Biochemist: The target is F420H2 dehydrogenase subunit FpoO, from unclassified Candidatus Methanoperedenaceae.

Target sequence: MADCDLCGVGRPTLCPVKVHDPRVKTQYPAGTWRNLSEECLNSCYEANVSKIPSDAKKCDLCGTRDEAMYKVDVSVPTFGEPYSRAETRAICESCLAACEESYNRRQAEKEEGHHH

Starting minibinder sequence: DLEFYLAYFSDKEVKEAIKELRKKYDVETIEAILSNGYFYMQQAKKDPKEGLEMVENYVALFSDKPPEVKKLYELILERIKEMVKEEERRLAQ

Co-folded model of the target and the binder:
């Protein structure tokens, strides 16, 4: 199992999202990969629709400081009741668009796999 | 749909790797693992180099992955590497 880059929860599979990390853009001008749980990818997709602003200065996915940030709620488990806790991440507009692309690719492949 | 993915992954070595997974994981987990492998194969069919990047990213980030999952993805990785080589030969013509 590997950990989601947004909520830190271990999952048996992760969904790749290509982002542009300003610290390595010279080495990787086409972008670099982040890995999201299906739950966090869905949350990013929904956040890209609602676009609720965040006051945070840095994107929690690519690390940029040069874009508007939007709130994305993620769920992490807790030891006691209620057994989970909402935590808020800040994701830039470019990374939300990348999440939409990844989400759409995933949905298209799920549809293809169900045709049989 | 687990049965679809089991039929898709028909190669003998891949079937053996899946048998090892079935000894340790429940049906839902196995379906998630195989559906993800199917996703990588479909991305590599569309763009072999991008598919290779995705699978290499997956494998590189799992420092403590279970050996049976690692084996399955190593087989997928080798197949995608061959797809990249075929594409490079085609483009070099």
């Amino acid at each position: 199992m590997a950990d989601c880059d947004l909520c830190g929860v271990g999952r048996p599979t992760l969904c790749p999202v290509k982002v542009h990390d300003p610290r390595v853009k010279t080495q990787y001008p086409a972008g670099t990969w982040r890995n999201l749980s299906e739950e966090c990818l869905n949350s990013c997709y929904e956040a890209n629709v609602s676009k609720i602003p965040s006051d945070a200065k840095k994107c929690d996915l690519c690390g940029t400081r040069d874009e508007a940030m939007y709130k994305v709620d993620v769920s992490v488990p807790t030891f006691g009741e209620p057994y989970s806790r909402a935590e808020t991440r800040a994701i830039c507009e470019s990374c939300l668009a990348a999440c939409e692309e990844s989400y759409n690719r995933r949905q298209a492949e799920k549809e293809e796999g169900h045709h049989h | 749909d687990l049965e679809f993915y089991l039929a898709y992954f028909s190669d003998k070595e891949v079937k053996e790797a899946i048998k090892e997974l079935r000894k340790k994981y429940d049906v839902e987990t196995i379906e998630a693992i195989l559906s993800n492998g199917y996703f990588y194969m479909q991305q590599a069919k569309k763009d072999p180099k991008e598919g290779l990047e995705m699978v290499e990213n997956y494998v590189a980030l799992f420092s403590d992955k279970p050996p049976e999952v690692k084996k399955l993805y190593e087989l997928i990785l080798e197949r995608i590497k061959e797809m990249v080589k075929e594409e490079e030969r085609r483009l070099a013509q």

Structural biologist: Every structure and binding outcome here is predicted, not measured.

Biochemist: What does p.Phe39Trp do to the binder in the first round?

Structural biologist: It ranks worse, so the starting design stays as our template, the best so far. Binder Phe39, in helix 3, rests against target Arg105, Arg106 and Glu109. With tryptophan, no reliable complex emerges, perhaps because the double ring is too bulky there.

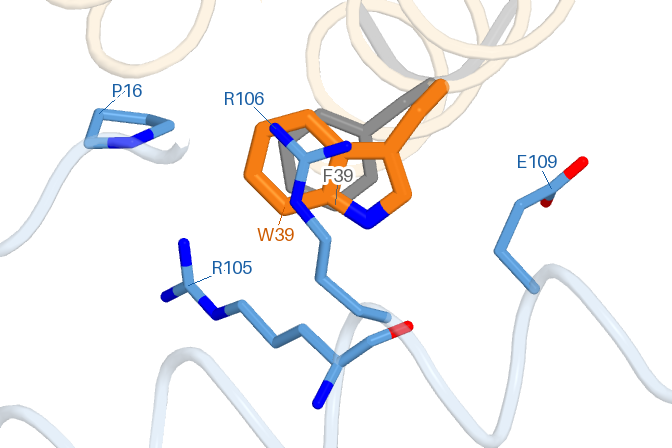
The p.Phe39Trp replacement beside target Arg105, Arg106 and Glu109, with the old side chain gray, the new one orange and target residues blue. The close-ups each come from a single predicted structure, whose polar contacts are dashed; the description keeps to bonds found in a majority of the models.

Biochemist: And p.Ile80Met, in helix 5?

Structural biologist: That is predicted to bind far worse. Binder Ile80 has no consistent target contact, yet methionine leaves the binder's placement uncertain. The contacts don't explain this; disturbed packing within the binder is one possibility.

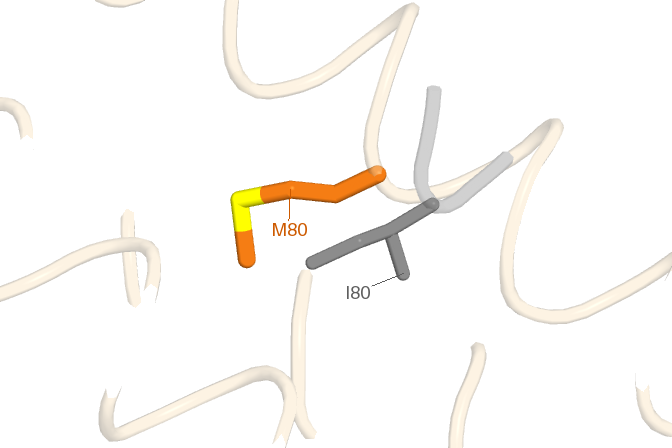
The p.Ile80Met replacement, with no target residue near enough to draw.

Biochemist: How does p.Pro66Asp fare?

Structural biologist: It ranks better and becomes the template. In this binder loop, proline only grazes target Met1, whereas aspartate sits against it and hydrogen-bonds to its backbone, which proline's side chain cannot do. Binder Tyr58 also gains a bond to the target's Leu14 backbone, while binder Gln43 loses one to target Glu109.

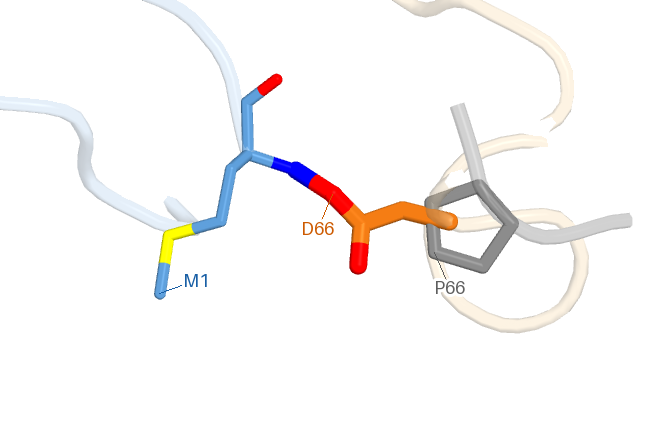
The p.Pro66Asp replacement beside target Met1.

Biochemist: What about p.Phe62Met, in helix 4?

Structural biologist: The ranking hardly moves, so the template stands. Phenylalanine brushes target Met1 and Pro12, while methionine settles against target Ala2. Contacts elsewhere come and go, possibly canceling out.

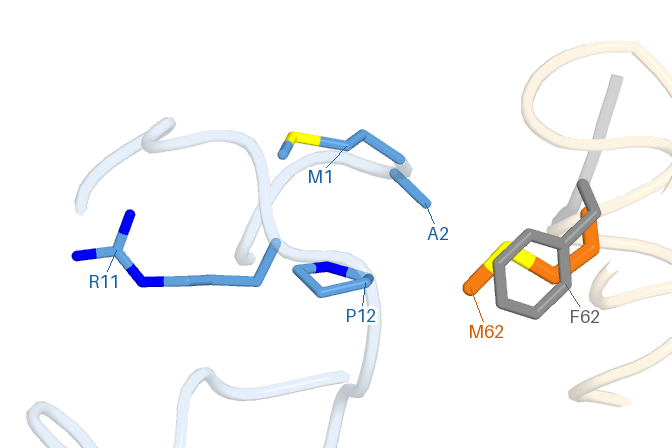
The p.Phe62Met replacement with target Met1, Ala2, Arg11 and Pro12.

Biochemist: And p.Phe62Leu at the same position?

Structural biologist: It too ranks about the same, and phenylalanine stays. Leucine only skims target Met1, suggesting that this lightly engaged spot accepts several hydrophobic shapes.

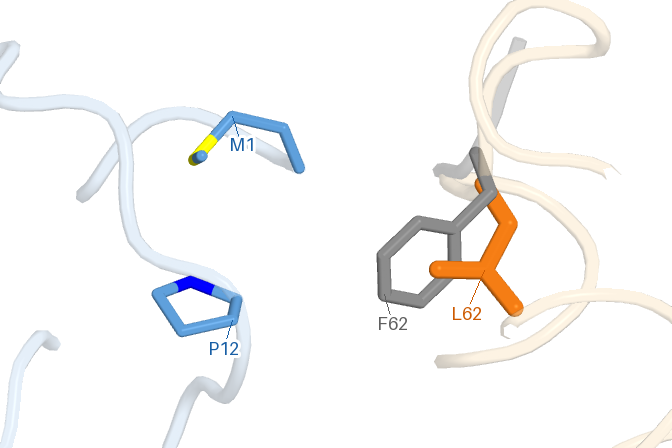
The p.Phe62Leu replacement near target Met1 and Pro12.

Biochemist: What comes of p.Phe4Ile, in helix 1?

Structural biologist: Predicted binding is essentially unchanged, and the replacement is dropped. The ring lies against target Gly113 and His116, whereas isoleucine scarcely reaches Gly113. That contact with the target's tail seems to contribute little.

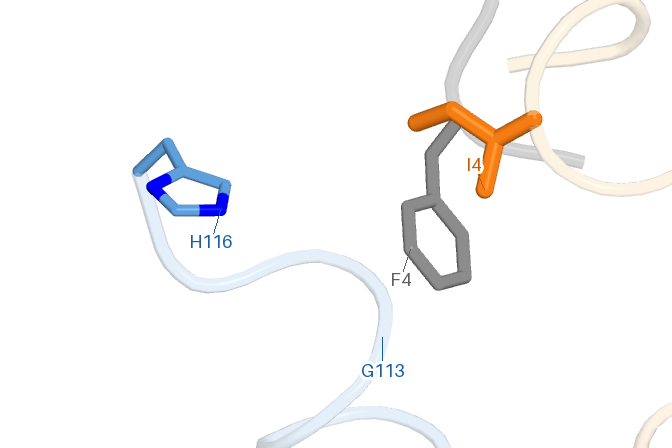
The p.Phe4Ile replacement with target Gly113 and His116.

Biochemist: Where does p.Asn57Glu land?

Structural biologist: About level with the template, which stays. In helix 4, binder Asn57 leans on target Trp33 and hydrogen-bonds to target Asn35; glutamate keeps only a faint touch on Trp33. New bonds from binder Asn36 to target Thr13 and Leu14 may compensate.

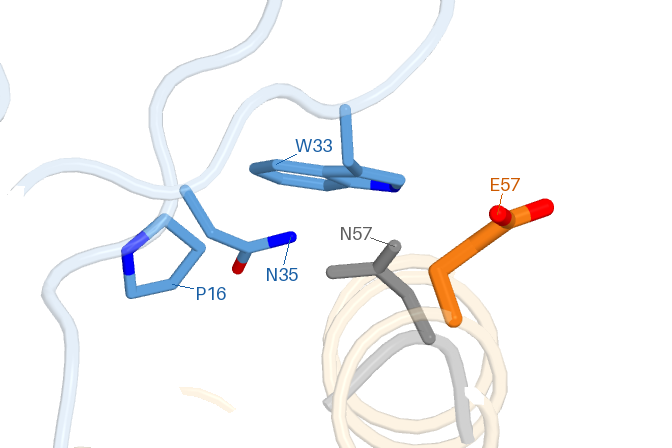
The p.Asn57Glu replacement beside target Pro16, Trp33 and Asn35.

Biochemist: How about p.Phe39Tyr?

Structural biologist: It is predicted to bind about as well, so phenylalanine is retained. Both rings meet target Arg105, Arg106 and Glu109. A single ring apparently fits along those long side chains, with or without a hydroxyl.

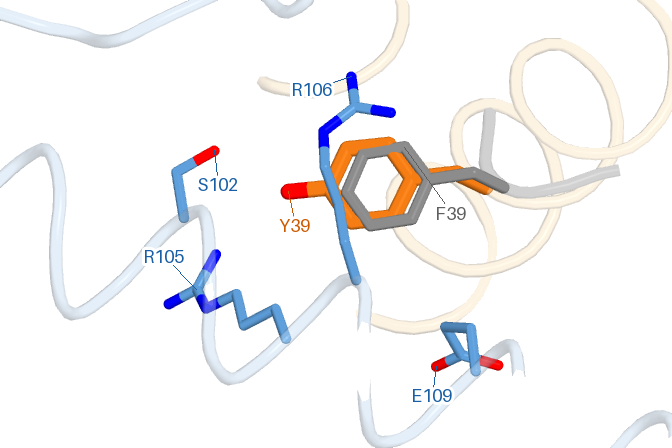
The p.Phe39Tyr replacement among target Ser102, Arg105, Arg106 and Glu109.

Biochemist: And p.Asp1Ser, at the binder's amino terminus?

Structural biologist: There is no real change in rank, and aspartate stays. It touches target His114, while serine finds no lasting partner, so that contact looks dispensable.

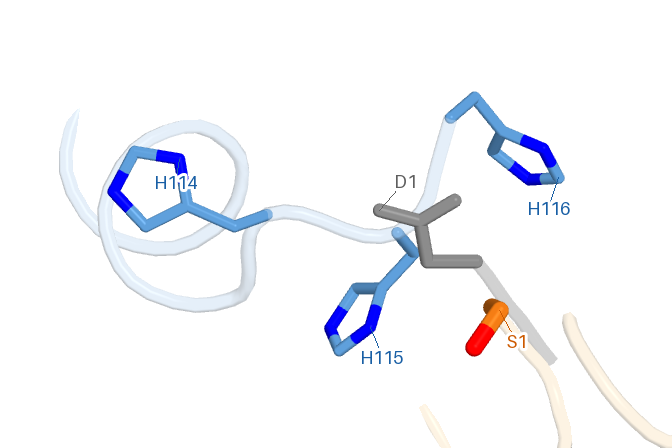
The p.Asp1Ser replacement near target His114, His115 and His116.

Biochemist: What happens with p.Gln43Thr, in helix 3?

Structural biologist: This design is predicted to bind better and takes over as the template. Both side chains hydrogen-bond to target Arg105, so the gain may come from the shorter one letting the helix reseat. Binder Asn36 gains bonds to target Thr13 and the Leu14 backbone, and binder Tyr25 reaches target Pro12. Among the losses is the salt bridge from binder Lys46 to target Glu109.

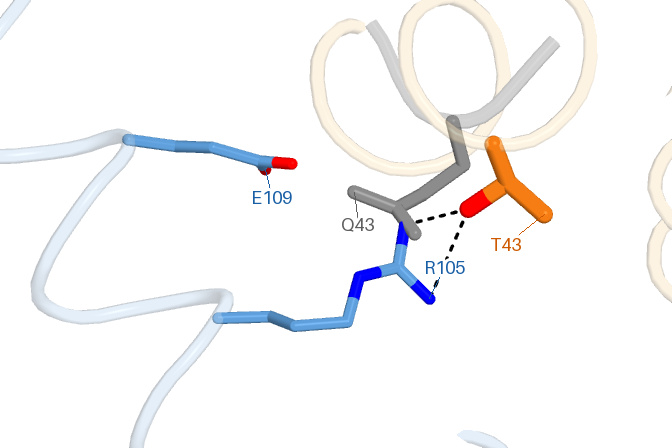
The p.Gln43Thr replacement with target Arg105 and Glu109.

Biochemist: How does the round with p.Leu61Gly go?

Structural biologist: It ranks far worse. Binder Leu61, in helix 4, nestles against target Asn35, and with glycine no dependable binding arrangement appears. Glycine removes that packing surface and may also loosen the helix.

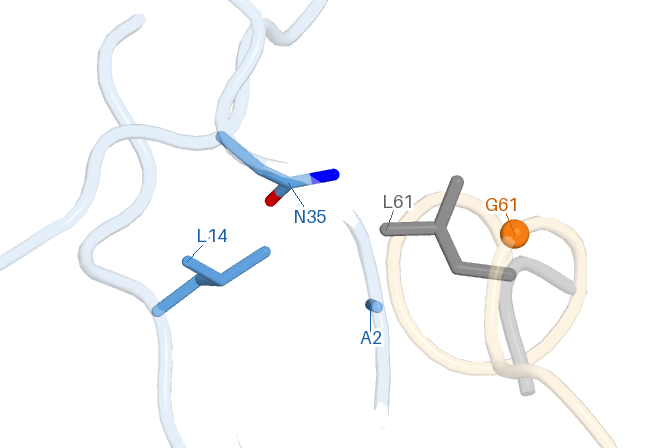
The p.Leu61Gly replacement beside target Ala2, Leu14 and Asn35.

Biochemist: And p.Ile33Ala, in helix 3?

Structural biologist: Predicted binding is much worse. Isoleucine covers target Pro12 and Thr13, but alanine hardly reaches Thr13. Binder Asn36 and Tyr58 also lose their hydrogen bonds to that threonine, suggesting that hydrophobic bulk supports the neighboring polar contacts.

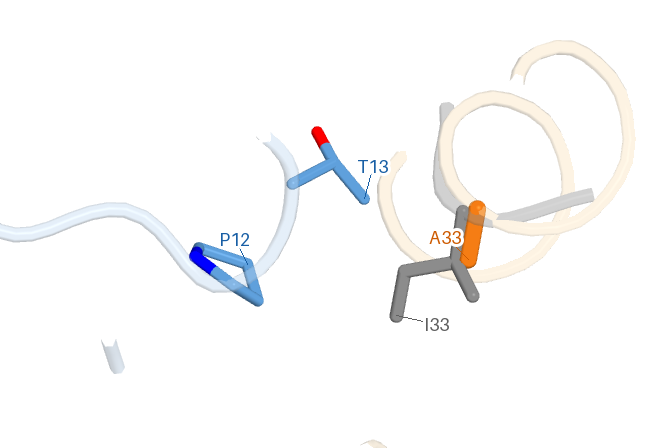
The p.Ile33Ala replacement with target Pro12 and Thr13.

Biochemist: What does p.Tyr5Glu/p.Val69Ala do?

Structural biologist: The pair ranks worse and is set aside. In helix 1, glutamate loses tyrosine's glancing contact with target Lys110; in helix 5, alanine grazes target Pro12 as valine does. Binder Tyr58 trades its bond to target Thr13 for one to the Pro12 backbone. Neither replacement can be blamed alone.

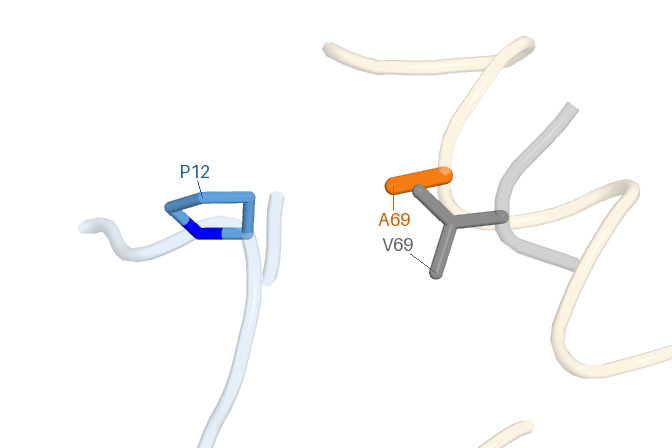
The p.Val69Ala replacement near target Pro12.

Biochemist: And p.Ser35Glu/p.Tyr58Gln?

Structural biologist: Together they rank far better, and both enter the template. In helix 3, serine only brushes target Lys110, whereas glutamate lies along it and forms a salt bridge, despite the like charge of target Glu38 nearby. In helix 4, tyrosine contacts target Thr13, Leu14 and Asn35; glutamine instead meets target Pro16 and hydrogen-bonds to Asn35.

Binder Leu61 and Phe62 now reach target Leu14 and Thr13, respectively, perhaps using room the ring vacates, although binder Asp66 loses its bond to target Met1. The credit belongs to the pair.

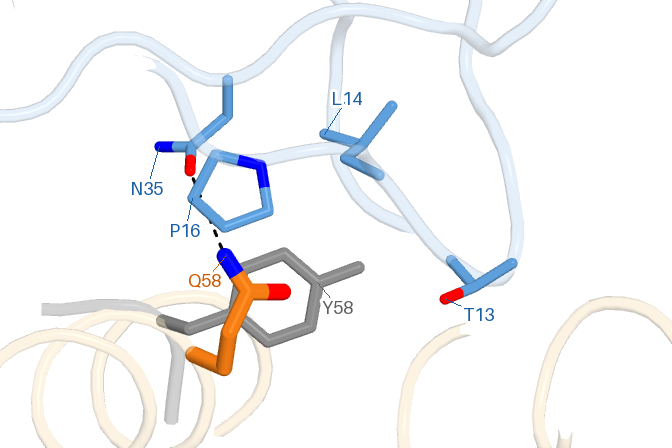
The p.Tyr58Gln replacement among target Thr13, Leu14, Pro16 and Asn35.

Biochemist: What about p.Gln42Lys, in helix 3?

Structural biologist: It ranks much the same and isn't kept. Lysine preserves glutamine's contact with target Glu109 and adds a salt bridge to target Glu112. Such charge pairs often yield little when water competes for them, which may apply here.

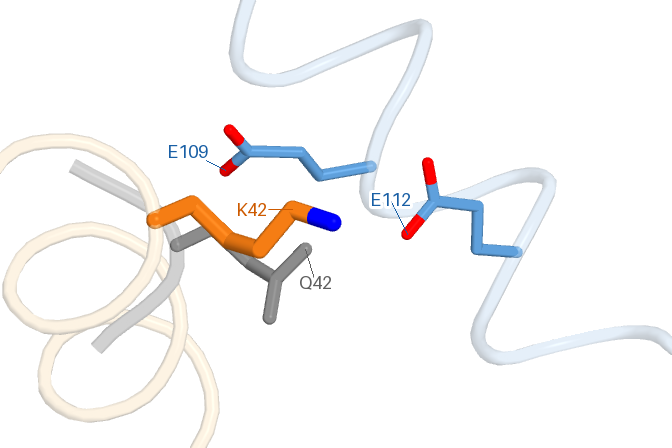
The p.Gln42Lys replacement with target Glu109 and Glu112.

Biochemist: How does p.Asn36Gln compare?

Structural biologist: It is predicted to bind worse. From helix 3, binder Asn36 hydrogen-bonds to target Thr13, Arg106 and the Leu14 backbone; glutamine keeps only the Arg106 bond. The extra methylene probably pushes the amide out of position.

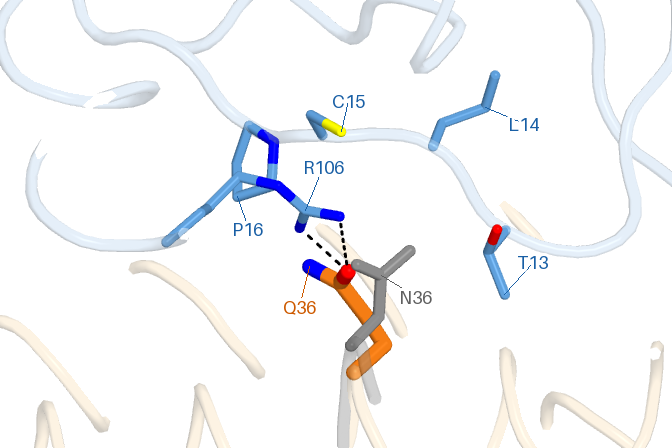
The p.Asn36Gln replacement beside target Thr13, Leu14 and Arg106.

Biochemist: And p.Phe39Gln?

Structural biologist: That one ranks far worse. Glutamine hydrogen-bonds to target Arg106 and still touches target Glu109, but loses the ring's contact with target Arg105, and binder Thr43 loses its bond there too. The new hydrogen bonds seem a poor substitute for a flat ring of the right size.

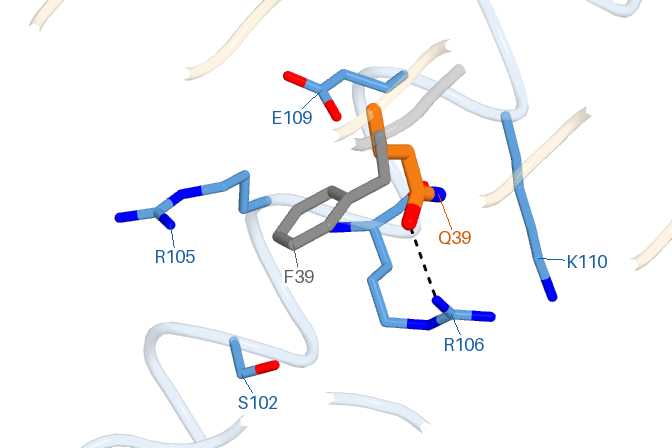
The p.Phe39Gln replacement among target Arg105, Arg106 and Glu109.

Biochemist: What does p.Gln58Phe give?

Structural biologist: Far worse predicted binding, so glutamine stays. Phenylalanine lies on target Thr13 and Leu14, giving up the contact with target Pro16 and the bond to target Asn35. Binder Leu61 and Phe62 lose their hold on the residues the ring now covers, so it may crowd them out. This favors glutamine over phenylalanine without showing how much binder Glu35 contributes.

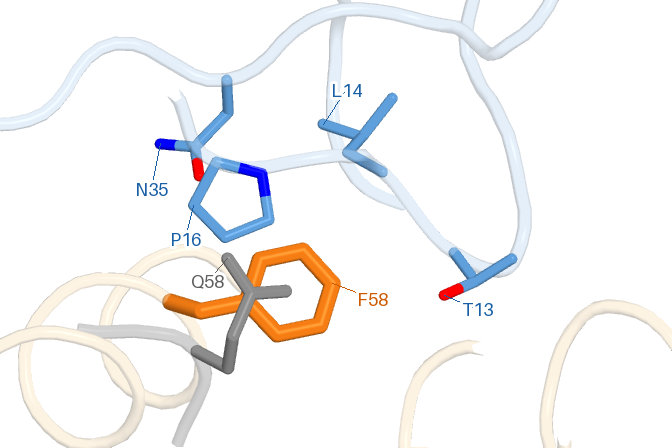
The p.Gln58Phe replacement with target Thr13, Leu14, Pro16 and Asn35.

Biochemist: Which design is best overall?

Structural biologist: The one carrying p.Ser35Glu/p.Gln43Thr/p.Tyr58Gln/p.Pro66Asp. It ranks far better than the start, with a confidently predicted interface.

Final sequence: DLEFYLAYFSDKEVKEAIKELRKKYDVETIEAILENGYFYMQTAKKDPKEGLEMVENQVALFSDKDPEVKKLYELILERIKEMVKEEERRLAQ

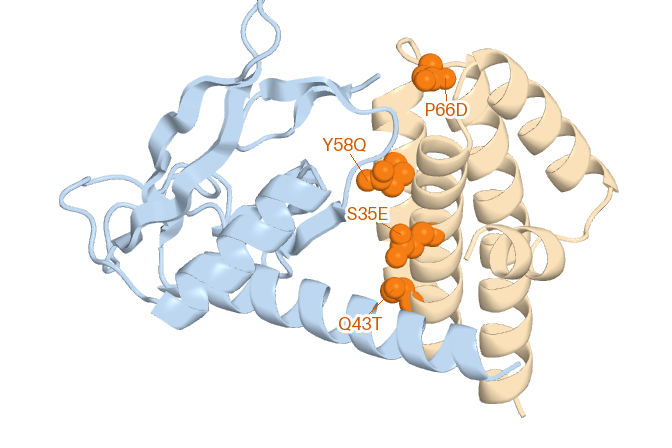
The whole final complex, with the target pale blue, the binder pale orange and side chains that differ from the start as orange spheres.

Biochemist: So what does this target want from a binder?

Structural biologist: The predictions favor binder helices 3 and 4 gripping the target's Pro12 to Pro16 stretch, its Trp33 and Asn35, and its helix from Arg105 to Lys110. On the binder, that means hydrophobic bulk at 33 and 61, a single aromatic ring at 39, a short amide at 36 and threonine at 43, plus glutamate at 35 together with glutamine at 58. Aspartate at 66 helps when introduced, though its contact doesn't persist.

They disfavor stripping down 33 or 61, lengthening 36, tryptophan or glutamine at 39, phenylalanine at 58, methionine at 80, and glutamate at 5 combined with alanine at 69. Binder positions 1, 4, 42, 57 and 62 tolerate the replacements tried, but gain nothing clear from them.